The target is a peroxiredoxin family protein from an Armatimonadota bacterium.

Target sequence: MAALEPGSKAPDFALTATDGSTYRLSDLVKNGPVVLFFYKRECPVCQMAAPFMQKFEDAYSGSGFSILGIAQNEKEETIAFAREHGITFPVLLDSNGYKVSKAYGLTAVPTTFLVDSSGTIRHTVVSWSRPGLNAVSEAVAQLTQKPVVPISVEGDGAPDFRPG

Starting binder, 72 residues: DSNGRGGMSKEEKIEAYEEQLKFLRKMIKKYRKLIKESKDNPEKRKKYIDDLEMVIGWYESLKEEYEELLRQ

The predicted pose of the binder on its target:
């Protein structure tokens, strides 16, 4: 199995967030680009990545852009993880059979996808990669006509790469 | 490099892979134990079996990457 590559159509889904709201990818992309952050709370690389992923929300929300967490944990664990790591973007639950994670071909967590407004995957970042996530941020900045905000810079405590 | 993994030496990459493989082996052991301990709760047991299958897949994928790195 391999994570879906850039150029692939993003499989549509509808999942329930921790607050009970339902999110459908095909609806969100009509408003702008969507970052999907797939994670499992037990993974130390996910724990490290989570506060960095919040920078997408802080930098780009309010211009049609969305970032969604896609969590492989149950509701209460997912609420606790978000609180612990400072996540304020919506987190959707894929815990019942991991259907969306499987459709996206996950081979590791964390895995991040950028989906553009045509529903096409533009970037796939498997594991933690500073240059990979910064490239996603550059693409989001361009698509939203906002100043680019790096997700991670040298000296911030994160490595260039960490396999998940 | 072009895969966004630049800035690390081969030796640093090997160490990172070895650390994560060790972690994944611990998770496999944990889920096997949870499956045994949940034999009287079929819903919980099914969820742990799903977890174990995912983590085994992640481990095998990462091990393949690690072995390829060693051959370089």
């Amino acid at each position: 199995m391999a994570a879906l590559e850039p150029g692939s159509k993003a499989p549509d889904f509808a999942l329930t967030a921790t607050d009970g709201s339902t999110y459908r990818l095909s609806d969100l992309v009509k408003n702008g680009p969507v970052v999907l952050f797939f994670y499992k709370r037990e993974c130390p690389v996910c724990q490290m990545a989570a506060p960095f992923m919040q920078k997408f929300e802080d930098a780009y929300s309010g211009s049609g852009f969305s970032i969604l967490g896609i969590a492989q944990n149950e509701k209460e664990e997912t609420i606790a993880f978000a609180r612990e790591h400072g996540i304020t973007f919506p987190v959707l639950l894929d815990s019942n059979g991991y259907k969306v994670s499987k459709a996206y071909g996950l081979t590791a967590v964390p895995t991040t996808f950028l989906v553009d407004s045509s529903g096409t995957i533009r970037h796939t970042v498997v594991s933690w990669s500073r240059p990979g996530l910064n490239a996603v941020s550059e693409a989001v900045a361009q698509l939203t006509q906002k100043p680019v905000v790096p997700i991670s810079v040298e000296g911030d405590g994160a490595p260039d790469f960490r396999p998940g | 490099d072009s895969n966004g993994r630049g800035g690390m030496s081969k030796e640093e990459k090997i160490e990172a892979y070895e650390e994560q493989l060790k972690f994944l082996r611990k998770m496999i052991k944990k889920y096997r134990k949870l499956i045994k301990e949940s034999k009287d709760n079929p819903e919980k047991r099914k969820k742990y079996i799903d977890d174990l299958e995912m983590v085994i897949g992640w481990y095998e994928s990462l091990k393949e990457e690690y072995e390829e790195l060693l051959r370089q």

The site consists mostly of target loops, including K40 to P44, Q72 and E74, Y98, L106 to V109, S129, and the tail from D160 to G164. The binder meets it with an N-terminal loop and two helices. All structures and binding effects here are computed, not measured. Each mutant is made from the best design so far, called the reference.

## Mutant 1: A16Y, K47R, D51L

Binder A16 rests on target P163, K47 pairs with target E74, and D51 forms a salt bridge to target K40 and a hydrogen bond to target Y98. Together, the mutations are expected to weaken binding greatly. No reliable pose emerges. Leucine cannot make the aspartate's polar bonds, and tyrosine may crowd the proline.

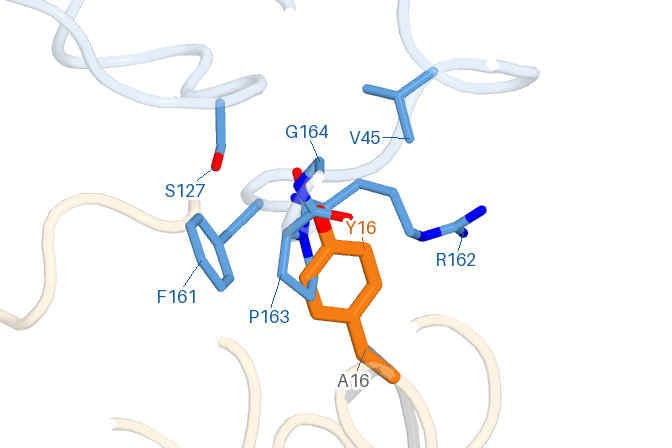
A16Y laid onto the reference pose near target F161 and P163, with the old side chain gray, the new one orange and target residues blue. In every panel, a dashed line is a polar contact in that particular model; the text follows the consensus of the predictions, so the two can differ.

## Mutant 2: Y17F, Q20R

In the binder's first helix, Y17 lies against target F161 and P163, and Q20 against target P163 and G164. If both mutations are introduced, predicted binding falls sharply. The complex is too uncertain to show whether the missing hydroxyl or the long, charged arginine matters more.

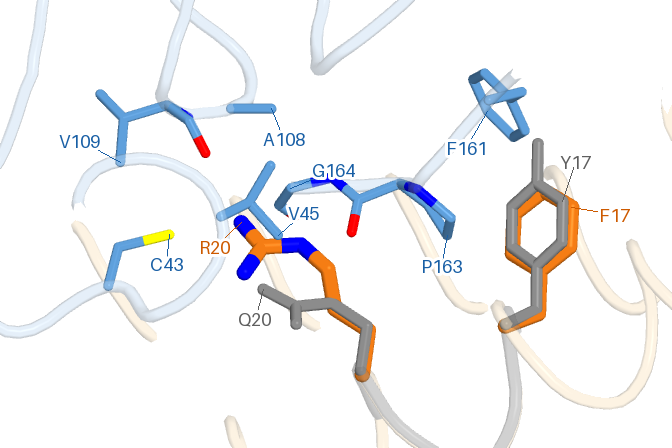
Y17F and Q20R laid onto the reference pose near target F161, P163 and G164.

## Mutant 3: R5K, A16L, K47H

Binder R5, A16 and K47 touch target F161, P163 and E74, respectively. These mutations render the binder far less sticky in the prediction, with no dependable pose. Leucine may be too bulky at 16, and histidine, usually neutral, is a poor substitute in a salt bridge.

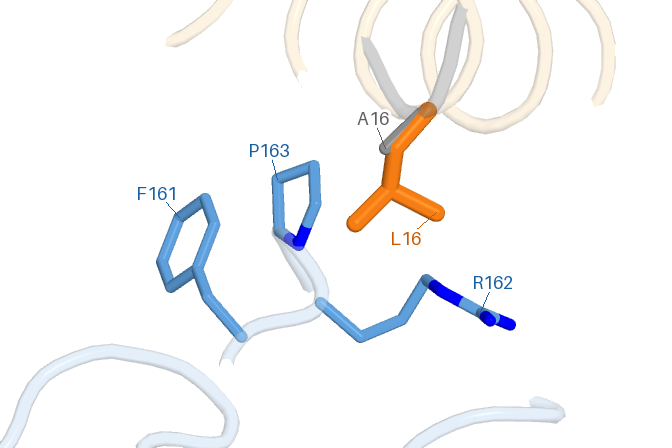
A16L laid onto the reference pose beside target F161, R162 and P163.

## Mutant 4: R5Y, K13L

R5, in the binder's loop, leans on target F161, while K13, in the first helix, has no lasting contact. The mutant looks like a far better binder in the prediction and becomes the reference.

The pose shifts, and both Y5 and L13 meet target F161. Binder M8 also gains contact with target D160, and binder D51 packs against target Y98. Surrounding a phenyl ring with aromatic and aliphatic groups in place of charges plausibly buries it better, though the two mutations share the credit.

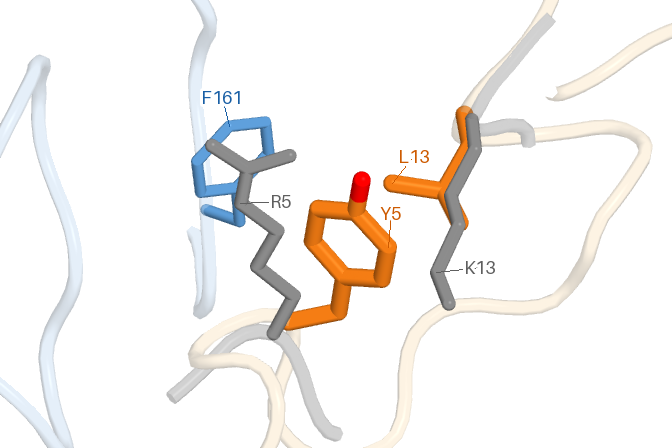
R5Y and K13L beside target F161.

## Mutant 5: Q20N, K46Q

Binder Q20 touches target P163 and G164 and now hydrogen-bonds to the latter's backbone. K46, in the second helix, has no regular partner. For this pair, predicted binding goes down steeply. N20 bonds to the backbone of both target residues, Q46 remains unengaged, and binder M54 loses target K102. These modest changes do not explain so large a drop.

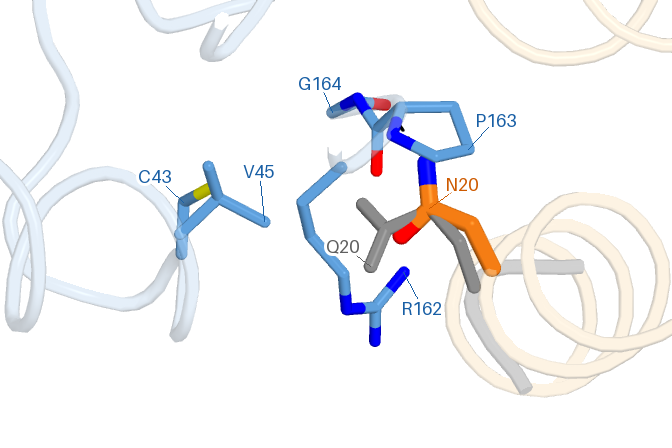
Q20N beside target P163 and G164.

## Mutant 6: A16E, F23L

Binder A16 sits on target P163, and F23, further along the first helix, covers target C43 and P44. The mutations are expected to weaken binding. E16 gains a salt bridge to target R162, but L23 only grazes target P44, and binder Q20 loses its hold on target G164. The new charge pair apparently fails to repay those losses.

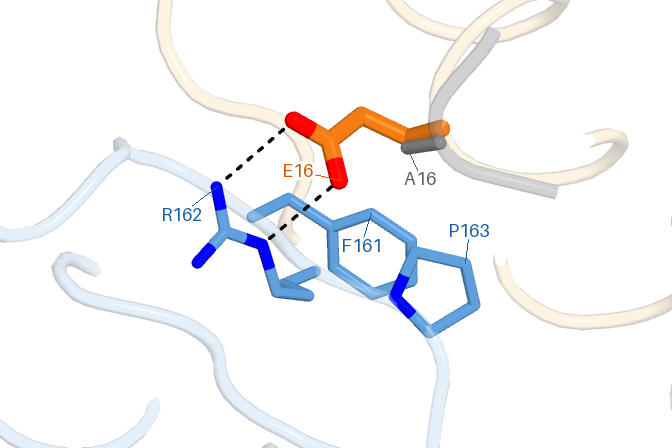
A16E beside target R162 and P163.

## Mutant 7: A16E, L62P

Binder A16 contacts target P163, while L62, in the second helix, just brushes target P163 and G164. With both mutations, modelled binding becomes much weaker and no trustworthy pose remains. Proline lacks the backbone NH that a helix needs, so it may distort this one, although E16 may also contribute.

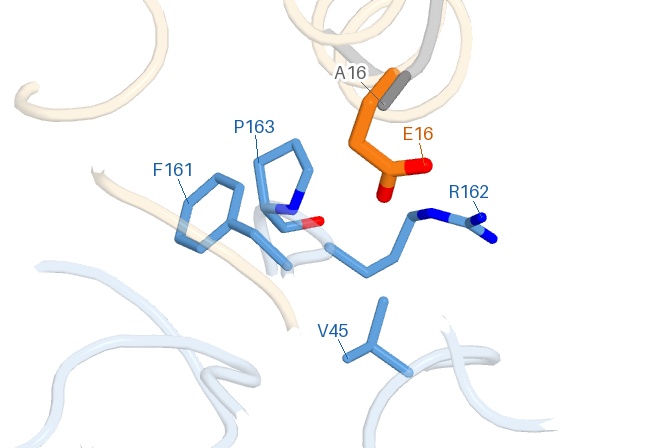
A16E laid onto the reference pose near target R162 and P163.

## Mutant 8: G7Y, F23H, L62F

The backbone of binder G7 bonds to target D160, F23 covers target C43 and P44, and L62 skims the target's tail. The three mutations make the binder much less sticky, as computed. Y7 keeps the backbone bond, H23 retains only target P44, and F62 packs against target A108, P163 and G164. Added packing is thus no guarantee of improvement, and polar histidine may suit the nonpolar patch poorly.

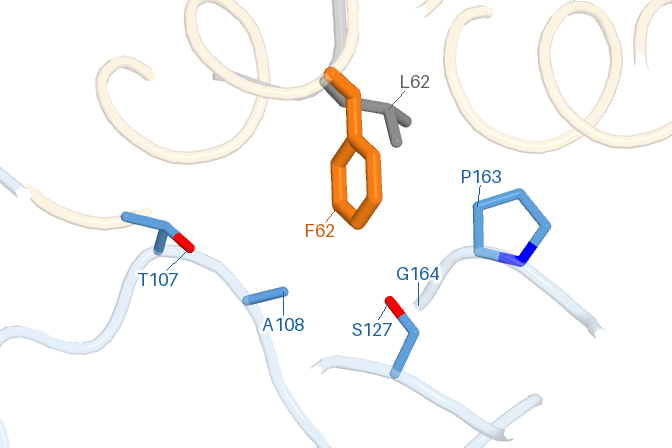
L62F among target A108, P163 and G164.

## Mutant 9: A16K, Q20S, S61M

Binder A16 and Q20 hold the target's tail at P163 and G164, and S61 touches target T107. This mutant is predicted to be a far worse binder, without a credible pose. Lysine could repel target R162, and serine may be too short to reach the tail's backbone.

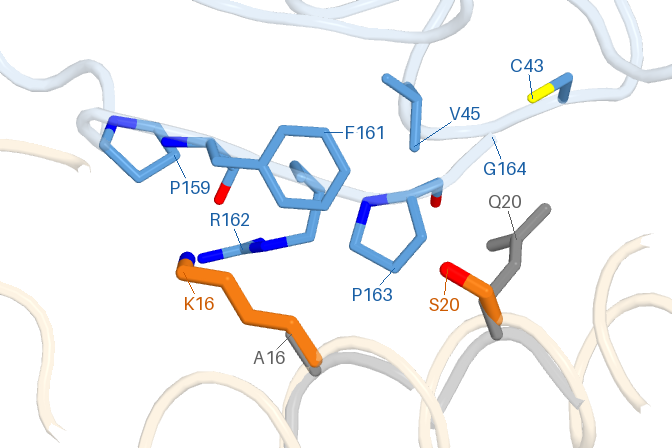
A16K and Q20S laid onto the reference pose near target R162, P163 and G164.

## Mutant 10: D50Y, W58M

In the binder's second helix, D50 touches target Y98, and W58 spans target K40, Q72, T107, A108 and V109. Here, predicted binding goes down. Y50 adds contact with target G97, but M58 keeps only target V109. A thin, flexible chain probably cannot fill the space of the broad indole ring.

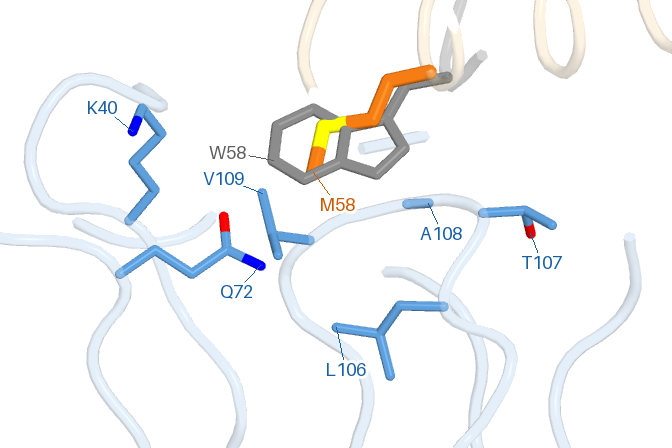
W58M among target K40, Q72 and L106 to V109.

## Mutant 11: G6E, D50L, S61R

Binder G6 grazes target P131 and D160, D50 meets target Y98, and S61 meets target T107. The mutations are expected to leave binding about as it is, so the reference stands.

L50 and R61 keep the same partners, and E6 only brushes target D160. Binder M54 trades target K102 for Q72, L13 loses target F161, and Q20 loses its hydrogen bond. The three positions seem tolerant, unless gains and losses cancel.

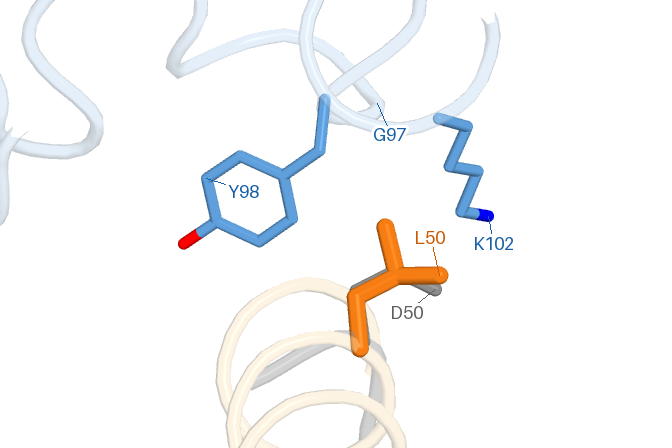
D50L near target G97, Y98 and K102.

## Mutant 12: G7M, F23L, L62Q

Binder G7 bonds through its backbone to target D160, F23 lies on target C43 and P44, and L62 hardly reaches the target's tail. If these mutations are introduced, predicted binding improves, and all three enter the reference.

M7 preserves the backbone bond, L23 packs on target P44, and Q62 hydrogen-bonds to the backbone of target T107. An amide suits the free backbone groups of a loop, which may explain the gain, but Q62 is never tested alone. F23L also appears in the less favorable mutant 6, so its effect may depend on its companions.

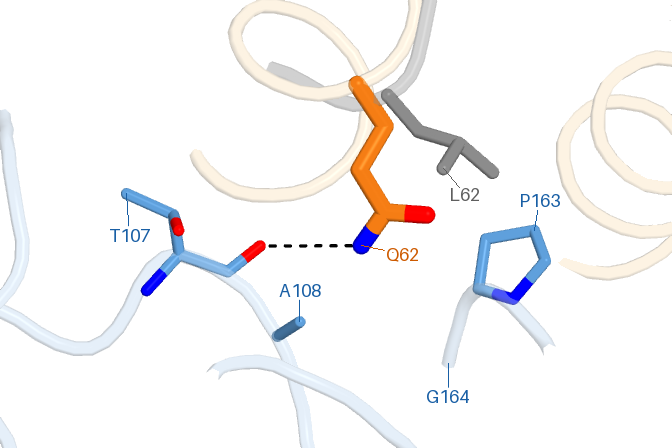
L62Q near target T107, A108, P163 and G164.

## Mutant 13: G4D, L23F

Binder G4 makes a backbone hydrogen bond to target S129, and L23 rests on target P44. The pair leaves the binder far less sticky in the prediction, with no well-defined pose. Aspartate may restrict the loop or repel target D160, and restoring phenylalanine may not suit the new reference.

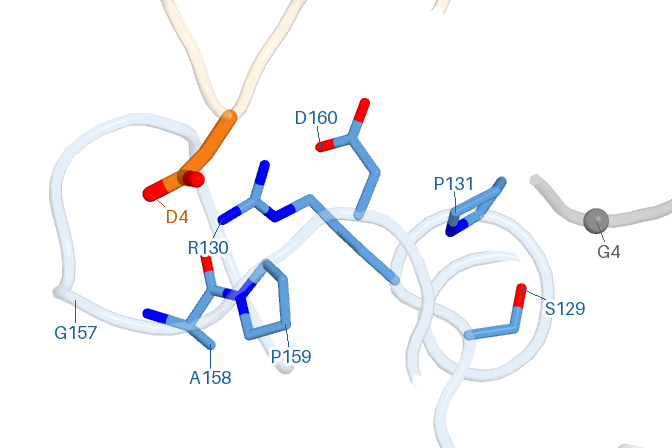
G4D laid onto the reference pose near target S129 and D160.

## Mutant 14: L23F, W58Y

Binder L23 touches target P44, while W58 bridges target K40, Q72 and T107 to V109. The mutant looks like a much worse binder by computation, and its placement is uncertain. Tyrosine's smaller, more polar ring may fit poorly, but L23F could also be responsible.

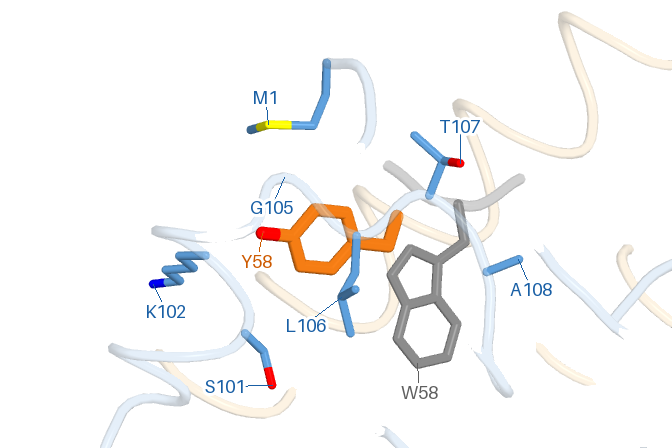
W58Y laid onto the reference pose near target L106, T107 and A108.

## Mutant 15: N3L, W58Y

N3, in the binder's loop, has no persistent contact, whereas W58 lies across the target's T107 loop, K40 and Q72. With this pair, predicted binding drops sharply. Y58 hydrogen-bonds to target Q72 and packs along target L106 to V109, but loses target K40. Because L3 also stays clear of the target, losing tryptophan is the likelier cause.

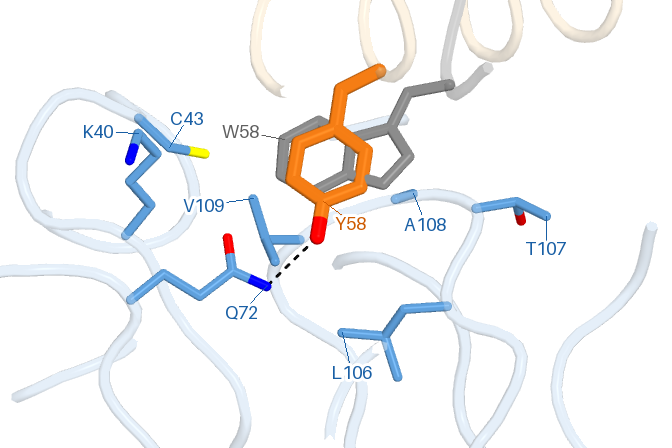
W58Y among target K40, Q72 and L106 to V109.

## Mutant 16: M7N, Q20N

Binder M7 bonds through its backbone to target D160, and Q20 grips target P163 and G164. The mutations are expected to leave binding essentially unchanged, and neither is kept. N7 and N20 preserve those contacts. The shorter amide can apparently serve at 20, so the drop in mutant 5 may reflect K46Q or the earlier reference.

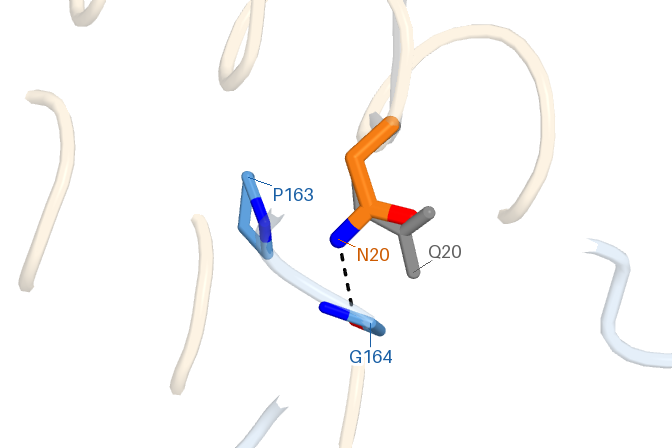
Q20N beside target P163 and G164.

## Mutant 17: Q20N, E43R, W58Y

Binder Q20 holds the target's tail, E43 in the second helix has no stable contact, and W58 covers the target's T107 loop, K40 and Q72. If all three mutations are made, computed binding weakens greatly and the pose becomes unreliable. With Q20N tolerated in mutant 16, W58Y is again suspect, though the charge reversal at 43 may contribute.

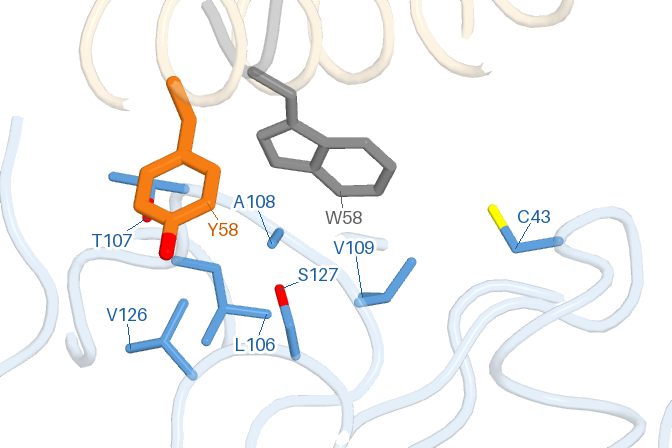
W58Y laid onto the reference pose near target L106 to V109.

## What the target asks of a binder

The best design overall is mutant 12, carrying R5Y, G7M, K13L, F23L and L62Q. Its interface is modelled with confidence, and its predicted binding is far better than at the start.

Final sequence: DSNGYGMMSKEELIEAYEEQLKLLRKMIKKYRKLIKESKDNPEKRKKYIDDLEMVIGWYESQKEEYEELLRQ

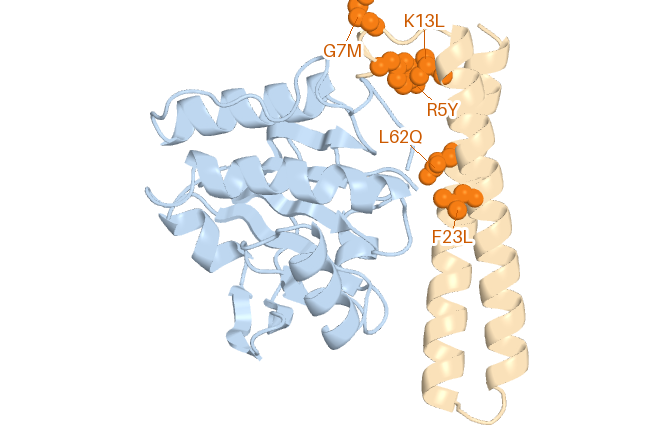
The final complex, with the target pale blue, the binder pale orange and side chains that differ from the start as orange spheres.

At the target's tail, the predictions favor nonpolar and aromatic binder side chains around F161, supplied by Y5, M8, L13 and Y17. They favor a small alanine at binder 16 against target P163 and an amide at 20 for the backbone of target G164. Binder G4 and M7 add backbone bonds to target S129 and D160, while nonpolar L23 covers target P44.

On the binder's second helix, the favored design keeps tryptophan at 58, aspartate at 51 for target K40 and Y98, lysine at 47 by target E74, methionine at 54 on target Y98, and glutamine at 62 for the backbone of target T107. Binder positions 6, 7, 50 and 61 appear more forgiving.

The predictions argue against replacing binder W58, enlarging A16, or placing proline in the second helix. Since every mutant combines mutations, these preferences remain inferences.